# Shaping a minibinder around a glutamine on thiamine-phosphate synthase

A glutamine sits in the middle of this binding site, on a helix that also offers a leucine, valines and a lysine. The target is thiamine-phosphate synthase from Lactobacillaceae, and the binder is a 66-residue miniprotein that meets it with two helices. Every structure and binding outcome here comes from a model, and none is a measurement.

Target sequence: MKFQKEQLAAYFVAGSQDMIDGRQLPDVLKTAIAGGITAFQYREKGPQALSGAAKLKLGGILRELCKQAKIPFIVDDDVELARQLDADGVHVGQSDEAIAKVIDEAPDMIIGYSCHTLVQIQKANVLSAVDYIGSGPIFPTISKADADPAVGTGGLTKLVNASVKPIVAIGGISLANLDEIKATGAAGAAVISLLTRAKDIKSAATTIRQAFSNKS

Starting binder: SLIEEITRLIEKLLEKMEEGERRQQRTGNEEDEEEIVALVKPNVYLQRRLQRLREEEEEEERRRRQ

Co-folded model of the target and the binder:
Amino acid sequence: MKFQKEQLAAYFVAGSQDMIDGRQLPDVLKTAIAGGITAFQYREKGPQALSGAAKLKLGGILRELCKQAKIPFIVDDDVELARQLDADGVHVGQSDEAIAKVIDEAPDMIIGYSCHTLVQIQKANVLSAVDYIGSGPIFPTISKADADPAVGTGGLTKLVNASVKPIVAIGGISLANLDEIKATGAAGAAVISLLTRAKDIKSAATTIRQAFSNKS
Amino acid sequence: SLIEEITRLIEKLLEKMEEGERRQQRTGNEEDEEEIVALVKPNVYLQRRLQRLREEEEEEERRRRQ
Repeated sequence: MKFQKEQLAAYFVAGSQDMIDGRQLPDVLKTAIAGGITAFQYREKGPQALSGAAKLKLGGILRELCKQAKIPFIVDDDVELARQLDADGVHVGQSDEAIAKVIDEAPDMIIGYSCHTLVQIQKANVLSAVDYIGSGPIFPTISKADADPAVGTGGLTKLVNASVKPIVAIGGISLANLDEIKATGAAGAAVISLLTRAKDIKSAATTIRQAFSNKS
Repeated sequence: SLIEEITRLIEKLLEKMEEGERRQQRTGNEEDEEEIVALVKPNVYLQRRLQRLREEEEEEERRRRQ
């Protein structure tokens, strides 16, 4: 699958560790797809994350859902897992070593890269294999006691203007602040809990998708 | 070559930006942040020029393969 900037509009990120109230990630993903999400990242991180065969088995189910919906299936960090799942791409956090490794090992995949400062953006601009940038947190988040400083919409605008690649915003995003994020020139919003904790997952996904639609 | 020259200029600008970021992290000084910001526009200009030159090189190679 070739990368298109419009695939960043409603970018759902989740793993099994993000499920609440007995929800199952395949069912949540089906509902989010029905709501119009434009990409999915499979991300298993933290002490409750799956590993090994269980991570692979769940990944296969999610991969098939994304394939049927014709949206990119992106794997967090793990190039070998991405290959095993026939993923469309890989996304890696800010690390000179990690991005160089992914570019070397998976140059044909969609490659996403986290960048949070002007310097990181400028360094990423020369990496021709990197398709898109993830930047945040945009707003303060309660999920981390020692959370990184929010870049704000002013900071995000500066990052967008410095980037030759599309930026998807992440961190502290709510249905109420989507218009502010759109105004920065960001191509979309990447969300975890906004969808996994939503009372109406389909409606929340539709709202995000509509906020970043390319209507004239 | 022009591509090599522009690549070297981009590398020099990136080095200056990285040093400014290290100083800003040590000091929190607004002047160090302003130095980084001032380098963004010229660096973006060079990066876009490099991209266009690489696209021209790819097109020229495609013609030679025909």

In the starting model, the binder's first helix lies along target Thr117, Val119, Gln122 and Lys123. Its second helix shares Gln122, that central glutamine, and reaches Leu118, Asn125, Val126 and Ala162.

Each candidate adds substitutions to the best design so far and is compared with it. Substitutions are always in the binder, and residues numbered above 66 always belong to the target.

## 1. Leu14 and Glu21

Q: On the first helix, Leu14 rests against target Gln122 and Lys123, while Glu21 hydrogen-bonds to Thr117 and touches Val119. How does Leu14Ile with Glu21Ile fare?

A: It is predicted to fare worse, and the model cannot place it reliably. Isoleucine cannot make Glu21's hydrogen bond, a plausible cost, though the two substitutions are not separated.

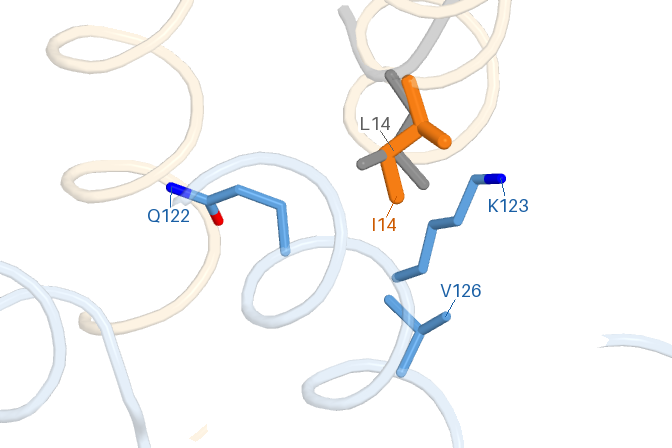
Leu14Ile near target Gln122, Lys123 and Val126, with the old side chain gray, the new one orange and target residues blue. These views use one predicted model apiece and draw its polar contacts as dashes; the text follows the consensus of the predictions, so the two can differ.

## 2. Glu5, Val40 and Asn43

Q: Glu5 has no lasting target contact. On the second helix, Val40 meets Leu118 and Ala162, and Asn43 hydrogen-bonds to Gln122. Which way does binding move with Glu5Arg, Val40Ala and Asn43Gln?

A: Predicted binding stays about level, though the binder's placement is uncertain. Glutamine keeps asparagine's amide, which may soften that change.

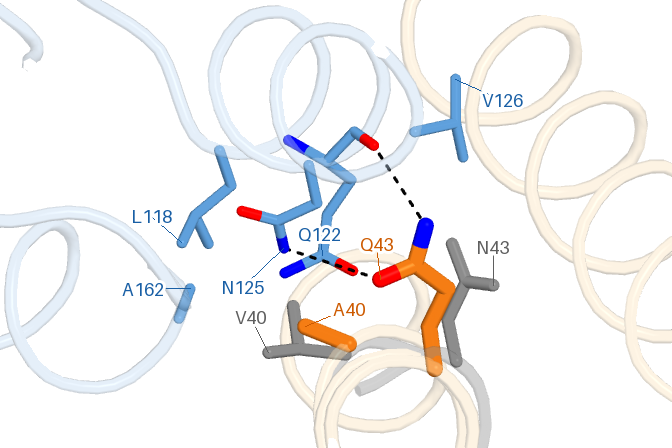
Asn43Gln and Val40Ala beside target Leu118, Gln122, Asn125 and Ala162.

## 3. Leu14 and Gln47

Q: Leu14 lies against target Gln122 and Lys123. Gln47 hydrogen-bonds to Asn125 and the Gln122 backbone, and touches Val126. Do Leu14Asn and Gln47Tyr loosen the hold?

A: Yes, the predicted hold is reduced, and no dependable pose emerges. One substitution makes a greasy contact polar and the other replaces a flexible amide with a bulky ring, so either could be responsible.

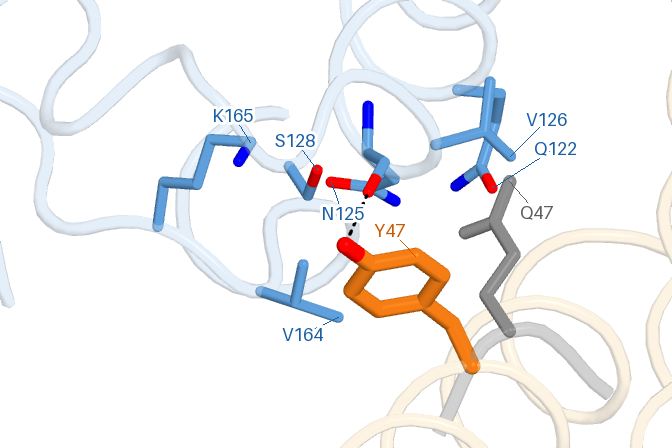
Gln47Tyr facing target Gln122, Asn125, Val126 and Val164.

## 4. Thr7, Met17 and Val40

Q: Met17 leans on target Val119 and Gln122, Val40 on Leu118 and Ala162, and Thr7 has no regular partner. How does the candidate with Thr7Ile, Met17Leu and Val40Ala compare?

A: It does worse in the prediction, with no settled pose. Branched leucine may fit less easily than flexible methionine, but the blame cannot be assigned.

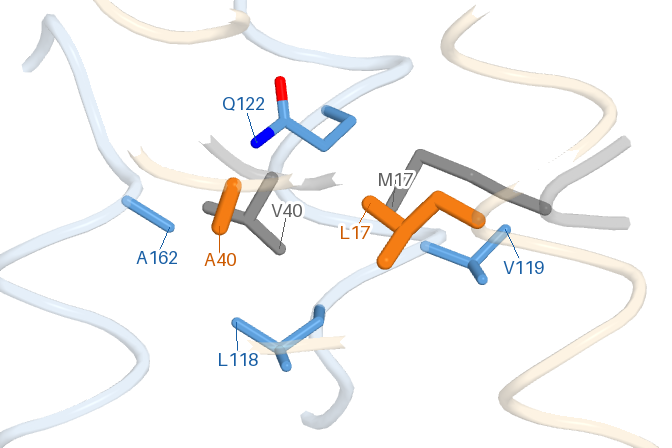
Val40Ala and Met17Leu around target Leu118, Val119, Gln122 and Ala162.

## 5. Leu14 and Glu18

Q: Both residues touch target Lys123, Glu18 through a salt bridge, and Leu14 also meets Gln122. What direction does binding take with Leu14Val and Glu18Asn?

A: Downward, the model predicts, without finding a convincing placement. Valine has less reach and asparagine has no charge, so both contacts with the lysine may suffer.

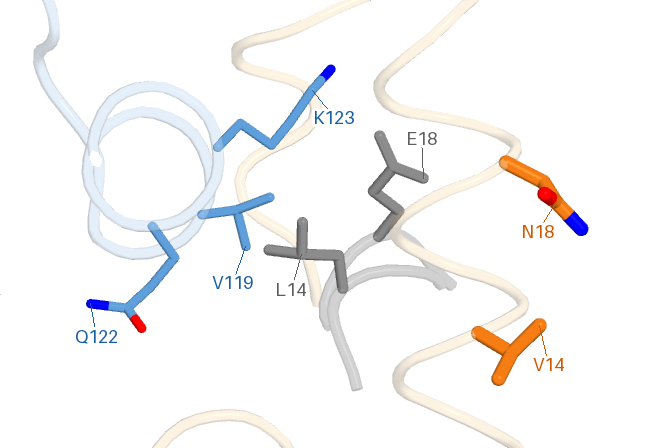
Leu14Val and Glu18Asn, laid onto the earlier design's pose, near target Val119, Gln122 and Lys123.

## 6. Leu14 and Val37

Q: Leu14 sits against target Gln122 and Lys123, while Val37, on the second helix, only grazes Leu118. Is the hold reduced by Leu14Ile with Val37Glu?

A: Yes, it is expected to weaken. The pose is too uncertain for contacts to show which substitution matters.

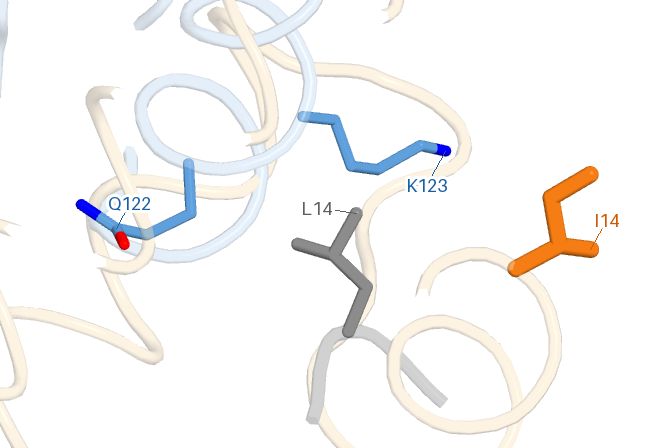
Leu14Ile, laid onto the earlier design's pose, beside target Gln122 and Lys123.

## 7. Leu14

Q: How does Leu14Asn fare alone, replacing the side chain that covers target Gln122 and Lys123?

A: It is predicted to fare worse, with no reliable pose, and here the cost belongs to one substitution. Glutamine and lysine have polar tips but hydrocarbon stems, which probably suit a nonpolar neighbor. Asparagine is also a poorer helix former.

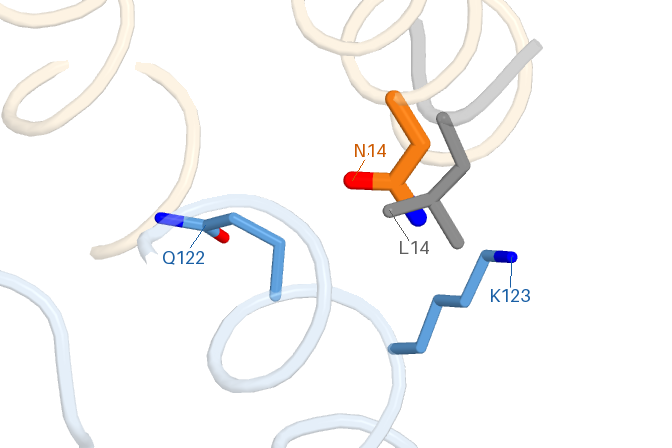
Leu14Asn next to target Gln122 and Lys123.

## 8. Ile36 and Arg54

Q: On the second helix, Ile36 brushes target Leu118 and Val119, and Arg54 just reaches Val126. Where do Ile36Tyr and Arg54Tyr send binding?

A: Computed binding goes down, and the binder's position is unresolved. These fringes may lack room for aromatic rings, though that is a guess.

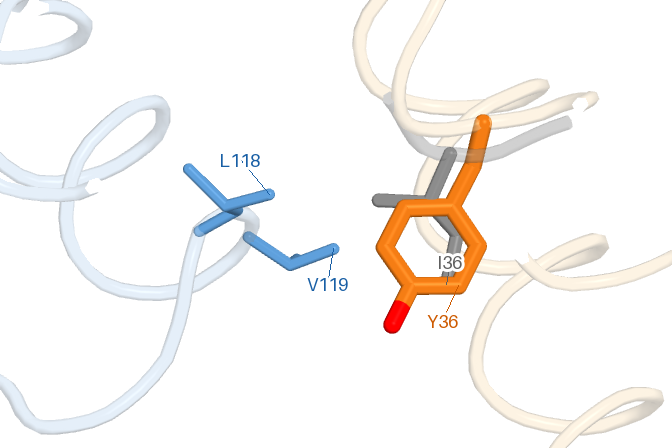
Ile36Tyr near target Leu118 and Val119.

## 9. Met17

Q: Met17 extends from the first helix onto target Val119 and Gln122. Does Met17Ala weaken the hold?

A: No, the predicted hold becomes firmer, and this is now the best design so far. Ala17 still touches Val119 but leaves Gln122. Binder Asn43 trades its earlier Gln122 hydrogen bond for bonds to that residue's backbone and Asn125, both of which Gln47 loses.

Removing bulk may let the helices settle more comfortably around Gln122. That would fit candidate 4, where leucine keeps the position bulky.

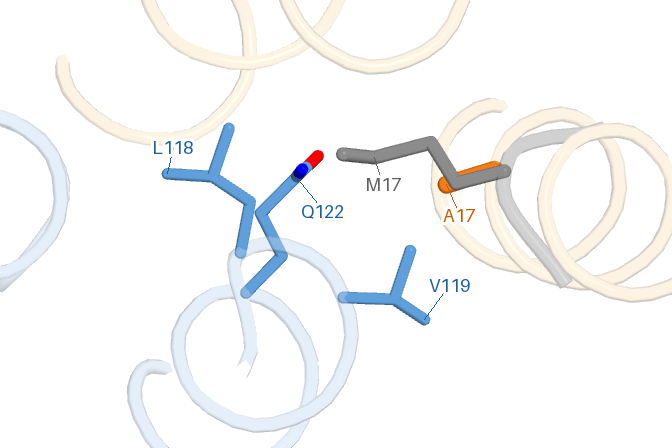
Met17Ala beside target Leu118, Val119 and Gln122.

## 10. Glu18, Val37 and Val40

Q: Glu18 forms a salt bridge with target Lys123, Val37 skims Leu118, and Val40 contacts Leu118 and Ala162. How do Glu18Tyr, Val37Thr and Val40Asn fare together?

A: Far worse, by prediction, with no trustworthy pose. The candidate removes the charge pairing and puts polar groups beside a hydrophobic patch, and both may contribute.

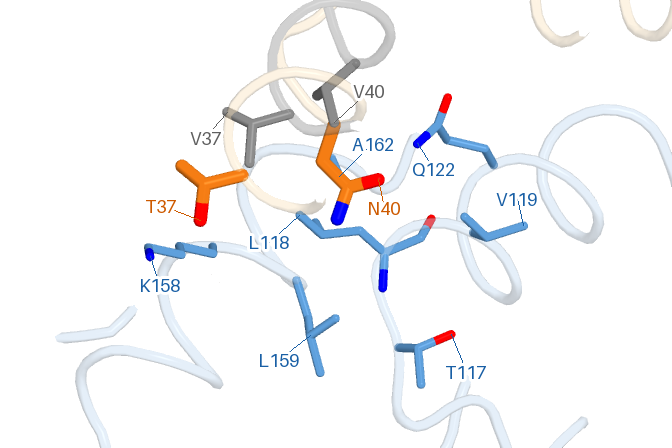
Val40Asn and Val37Thr, laid onto the earlier design's pose, near target Leu118, Lys158 and Ala162.

## 11. Ile10, Val40 and Gln51

Q: Ile10 lightly touches target Val126, Val40 lies against Leu118 and Ala162, and Gln51 has no consistent contact. Which way do Ile10Val, Val40Ala and Gln51Ile move binding?

A: Upward in the model, so all three carry forward. Ile51 now meets Val164 in a target loop, Ala40 keeps only Leu118, and Val10 still grazes Val126. Asn43 and Gln47 return to their starting hydrogen bonds, and binder Ile36 loses a contact with Val119.

The new hydrophobic pairing with Val164 is an attractive explanation, but it is not isolated. Val40Ala also appears in candidates 2 and 4 without an overall gain.

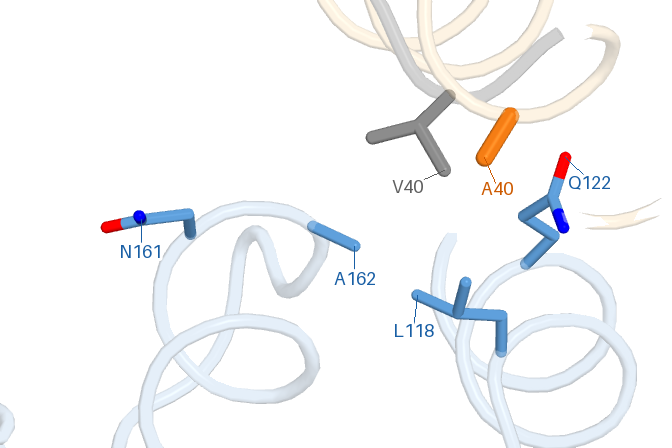
Val40Ala among target Leu118, Gln122, Asn161 and Ala162.

## 12. Leu39, Ala40 and Arg48

Q: Leu39 brushes target Gln122, Ala40 rests on Leu118, and Arg48 hydrogen-bonds to the Asn161 backbone. Do Leu39Phe, Ala40Ser and Arg48Leu reduce the hold?

A: Yes, the predicted hold drops sharply, and the model cannot settle on a placement. Leucine's side chain cannot donate a hydrogen bond, serine is a polar neighbor for Leu118, and phenylalanine adds bulk. Any of these could matter.

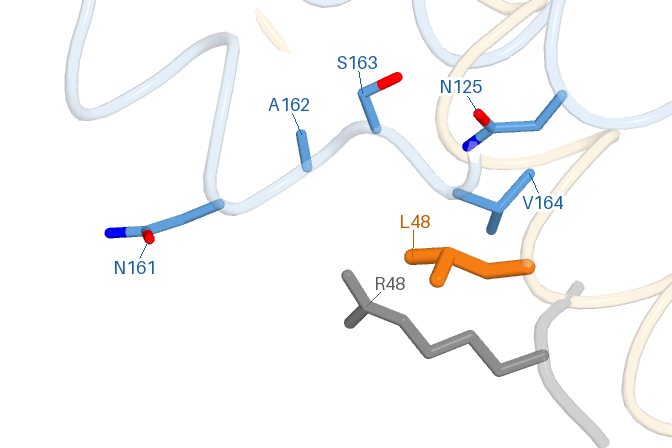
Arg48Leu, laid onto the earlier design's pose, near target Asn161, Ala162, Ser163 and Val164.

## 13. Val37 and Arg49

Q: Val37 only just reaches target Leu118, and Arg49 has no stable contact. How does the candidate with Val37Glu and Arg49Leu fare?

A: It is predicted to fare better, and both substitutions stay. Glu37 lies against Leu118 and Lys158 and forms a salt bridge with the lysine, while Leu49 finds no partner.

The bridge is the likeliest reason, although Glu37 is never tried alone. Candidate 6 loses ground with the same glutamate, so its benefit may depend on the surrounding residues.

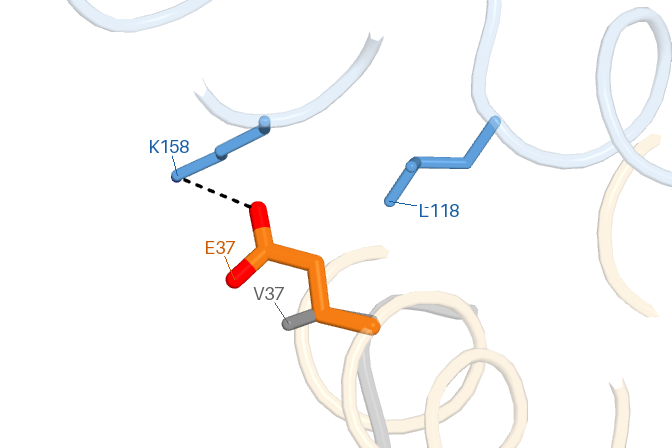
Val37Glu beside target Leu118 and Lys158.

## 14. Leu14

Q: Leu14 still contacts target Gln122 and Lys123. Does Leu14Ile on its own shift binding up or down?

A: The model shows no real shift, so leucine stays. Ile14 keeps both partners. Binder Ile36 gains Val119 and a backbone hydrogen bond to Gln122, and Ala40 also reaches Gln122. Meanwhile Ala17 leaves Val119, Glu21 loses its Thr117 bond, and Glu18 moves away from the like-charged Asp96.

These changes may roughly cancel. The earlier losses with Ile14 involve other substitutions and a different background.

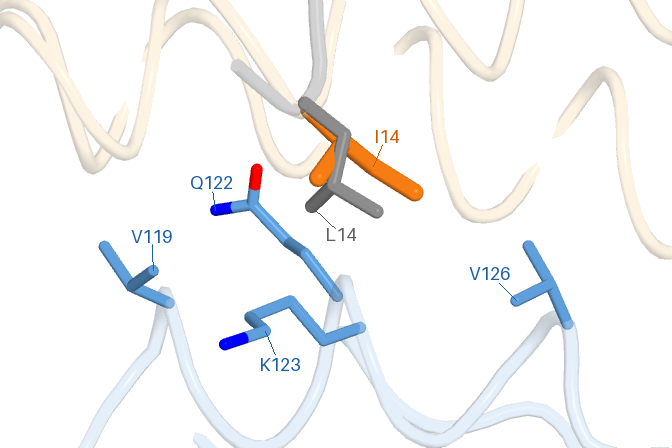
Leu14Ile near target Val119, Gln122, Lys123 and Val126.

## 15. Glu33 and Glu34

Q: Neither of these second-helix glutamates keeps up a contact with the target. Do Glu33Gln and Glu34Arg loosen the hold?

A: No, the computed hold is firmer, and both carry forward. Neither new residue engages the target, so contacts do not explain the gain. Easing repulsion in a very acidic stretch of the binder might steady the helix.

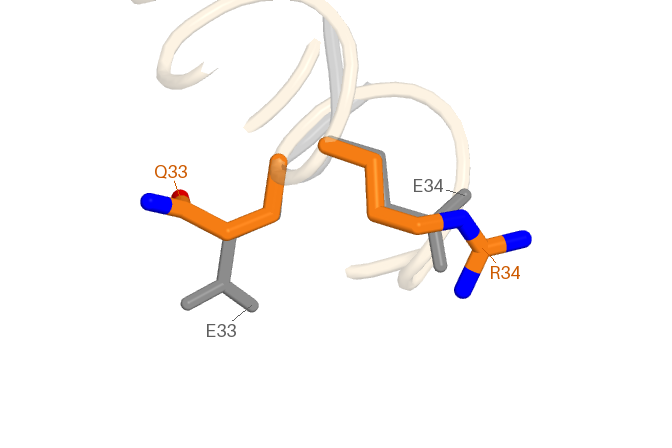
Glu33Gln and Glu34Arg, with no target residue close enough to be drawn.

## 16. Thr7 and Leu14

Q: Leu14 now touches target Val126 as well as Gln122 and Lys123, while Thr7 remains unengaged. How do Thr7Ser and Leu14Ile compare?

A: The candidate is predicted to fare about equally and is not kept. Ser7 finds no partner, and Ile14 retains Lys123 and Val126 but loses Gln122. A hydrophobic side chain of the same size seems sufficient.

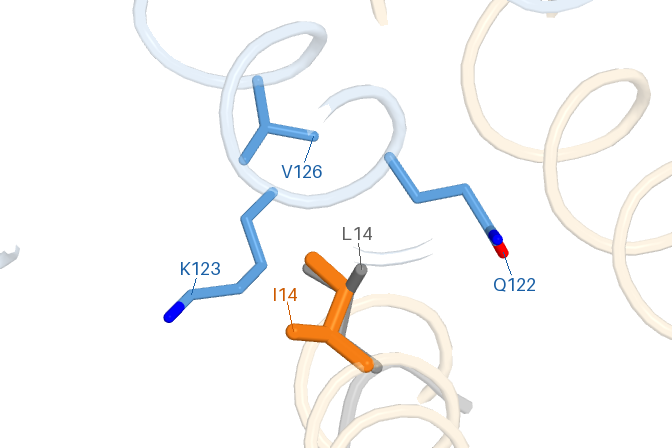
Leu14Ile facing target Gln122, Lys123 and Val126.

## 17. Val44 and Arg48

Q: Val44 sits against target Ala162. Arg48 hydrogen-bonds to the backbones of Asn161 and Ser163 and lies along Val164. What direction does binding take with Val44Ala and Arg48Tyr?

A: Steeply downward, according to the model. Ala44 only skims Asn125, Ala162 and Val164, and Tyr48 keeps Val164 but drops the hydrogen bonds. Elsewhere, Ile36 gains Val119 and a backbone bond to Gln122, and Asn43 presses against Gln122, while Ala17 leaves Val119, Glu21 leaves Thr117 and Glu18 moves off Asp96.

Similar shifts accompany no net loss in candidate 14, which points to local damage. Arginine suits exposed backbone carbonyls, and both candidates that replace Arg48 do far worse, though neither isolates it.

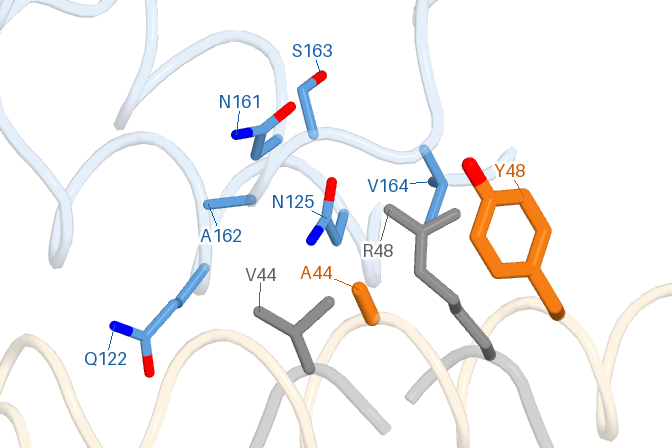
Arg48Tyr and Val44Ala near target Asn125, Asn161, Ala162, Ser163 and Val164.

## 18. Leu14 and Glu15

Q: Leu14 meets target Gln122, Lys123 and Val126, and its neighbor Glu15 has no persistent contact. Is the hold reduced by Leu14Ile with Glu15Arg?

A: No, the predicted hold is essentially unaffected, and the best design so far stands. Ile14 again keeps Lys123 and Val126 without Gln122, Arg15 stays unengaged, and binder Glu21 now also rests against Thr117. The contacts change little, which probably explains the tie.

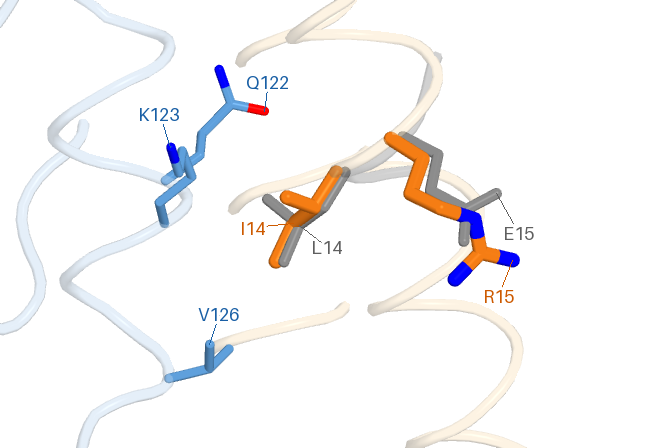
Leu14Ile and Glu15Arg near target Gln122, Lys123 and Val126.

## The final design

Candidate 15 is the overall best. It carries Ile10Val, Met17Ala, Glu33Gln, Glu34Arg, Val37Glu, Val40Ala, Arg49Leu and Gln51Ile. It is predicted to bind far better than the start, and the model is confident of its interface.

Final binder: SLIEEITRLVEKLLEKAEEGERRQQRTGNEEDQREIEALAKPNVYLQRLLIRLREEEEEEERRRRQ

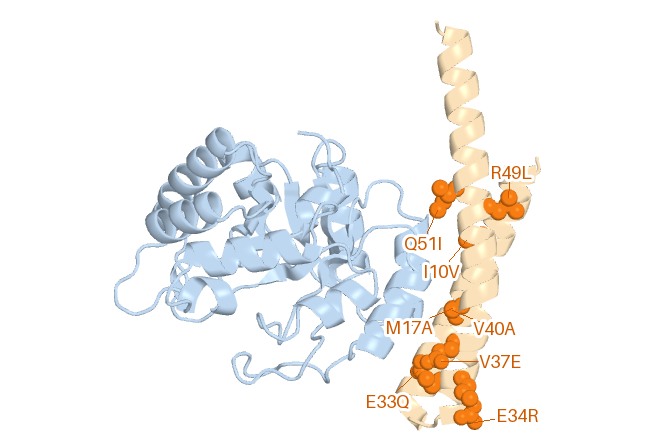
The whole final complex, with the target pale blue, the binder pale orange and side chains that differ from the start as orange spheres.

## What this target wants

On the binder's first helix, the predictions favor leucine or isoleucine at 14 against target Lys123 and Val126, and a small alanine at 17 beside Val119. The favored designs keep Glu18 paired with Lys123, despite nearby Asp96, and Glu21 hydrogen-bonded to Thr117.

On the second helix, they keep the amides of Asn43 and Gln47 bonded around target Gln122 and Asn125. The predictions favor nonpolar side chains at 40, 44 and 51, facing Leu118, Ala162 and Val164 respectively. Glu37 pairs with Lys158, and Arg48 reaches the backbone of Asn161 and Ser163.

They argue against asparagine at 14 and bulk at 17. More tentatively, since the evidence comes from combined substitutions, they disfavor polar residues at 40, shrinking Val44, tyrosine at 36, 47 or 54, and giving up Glu18, Glu21 or Arg48.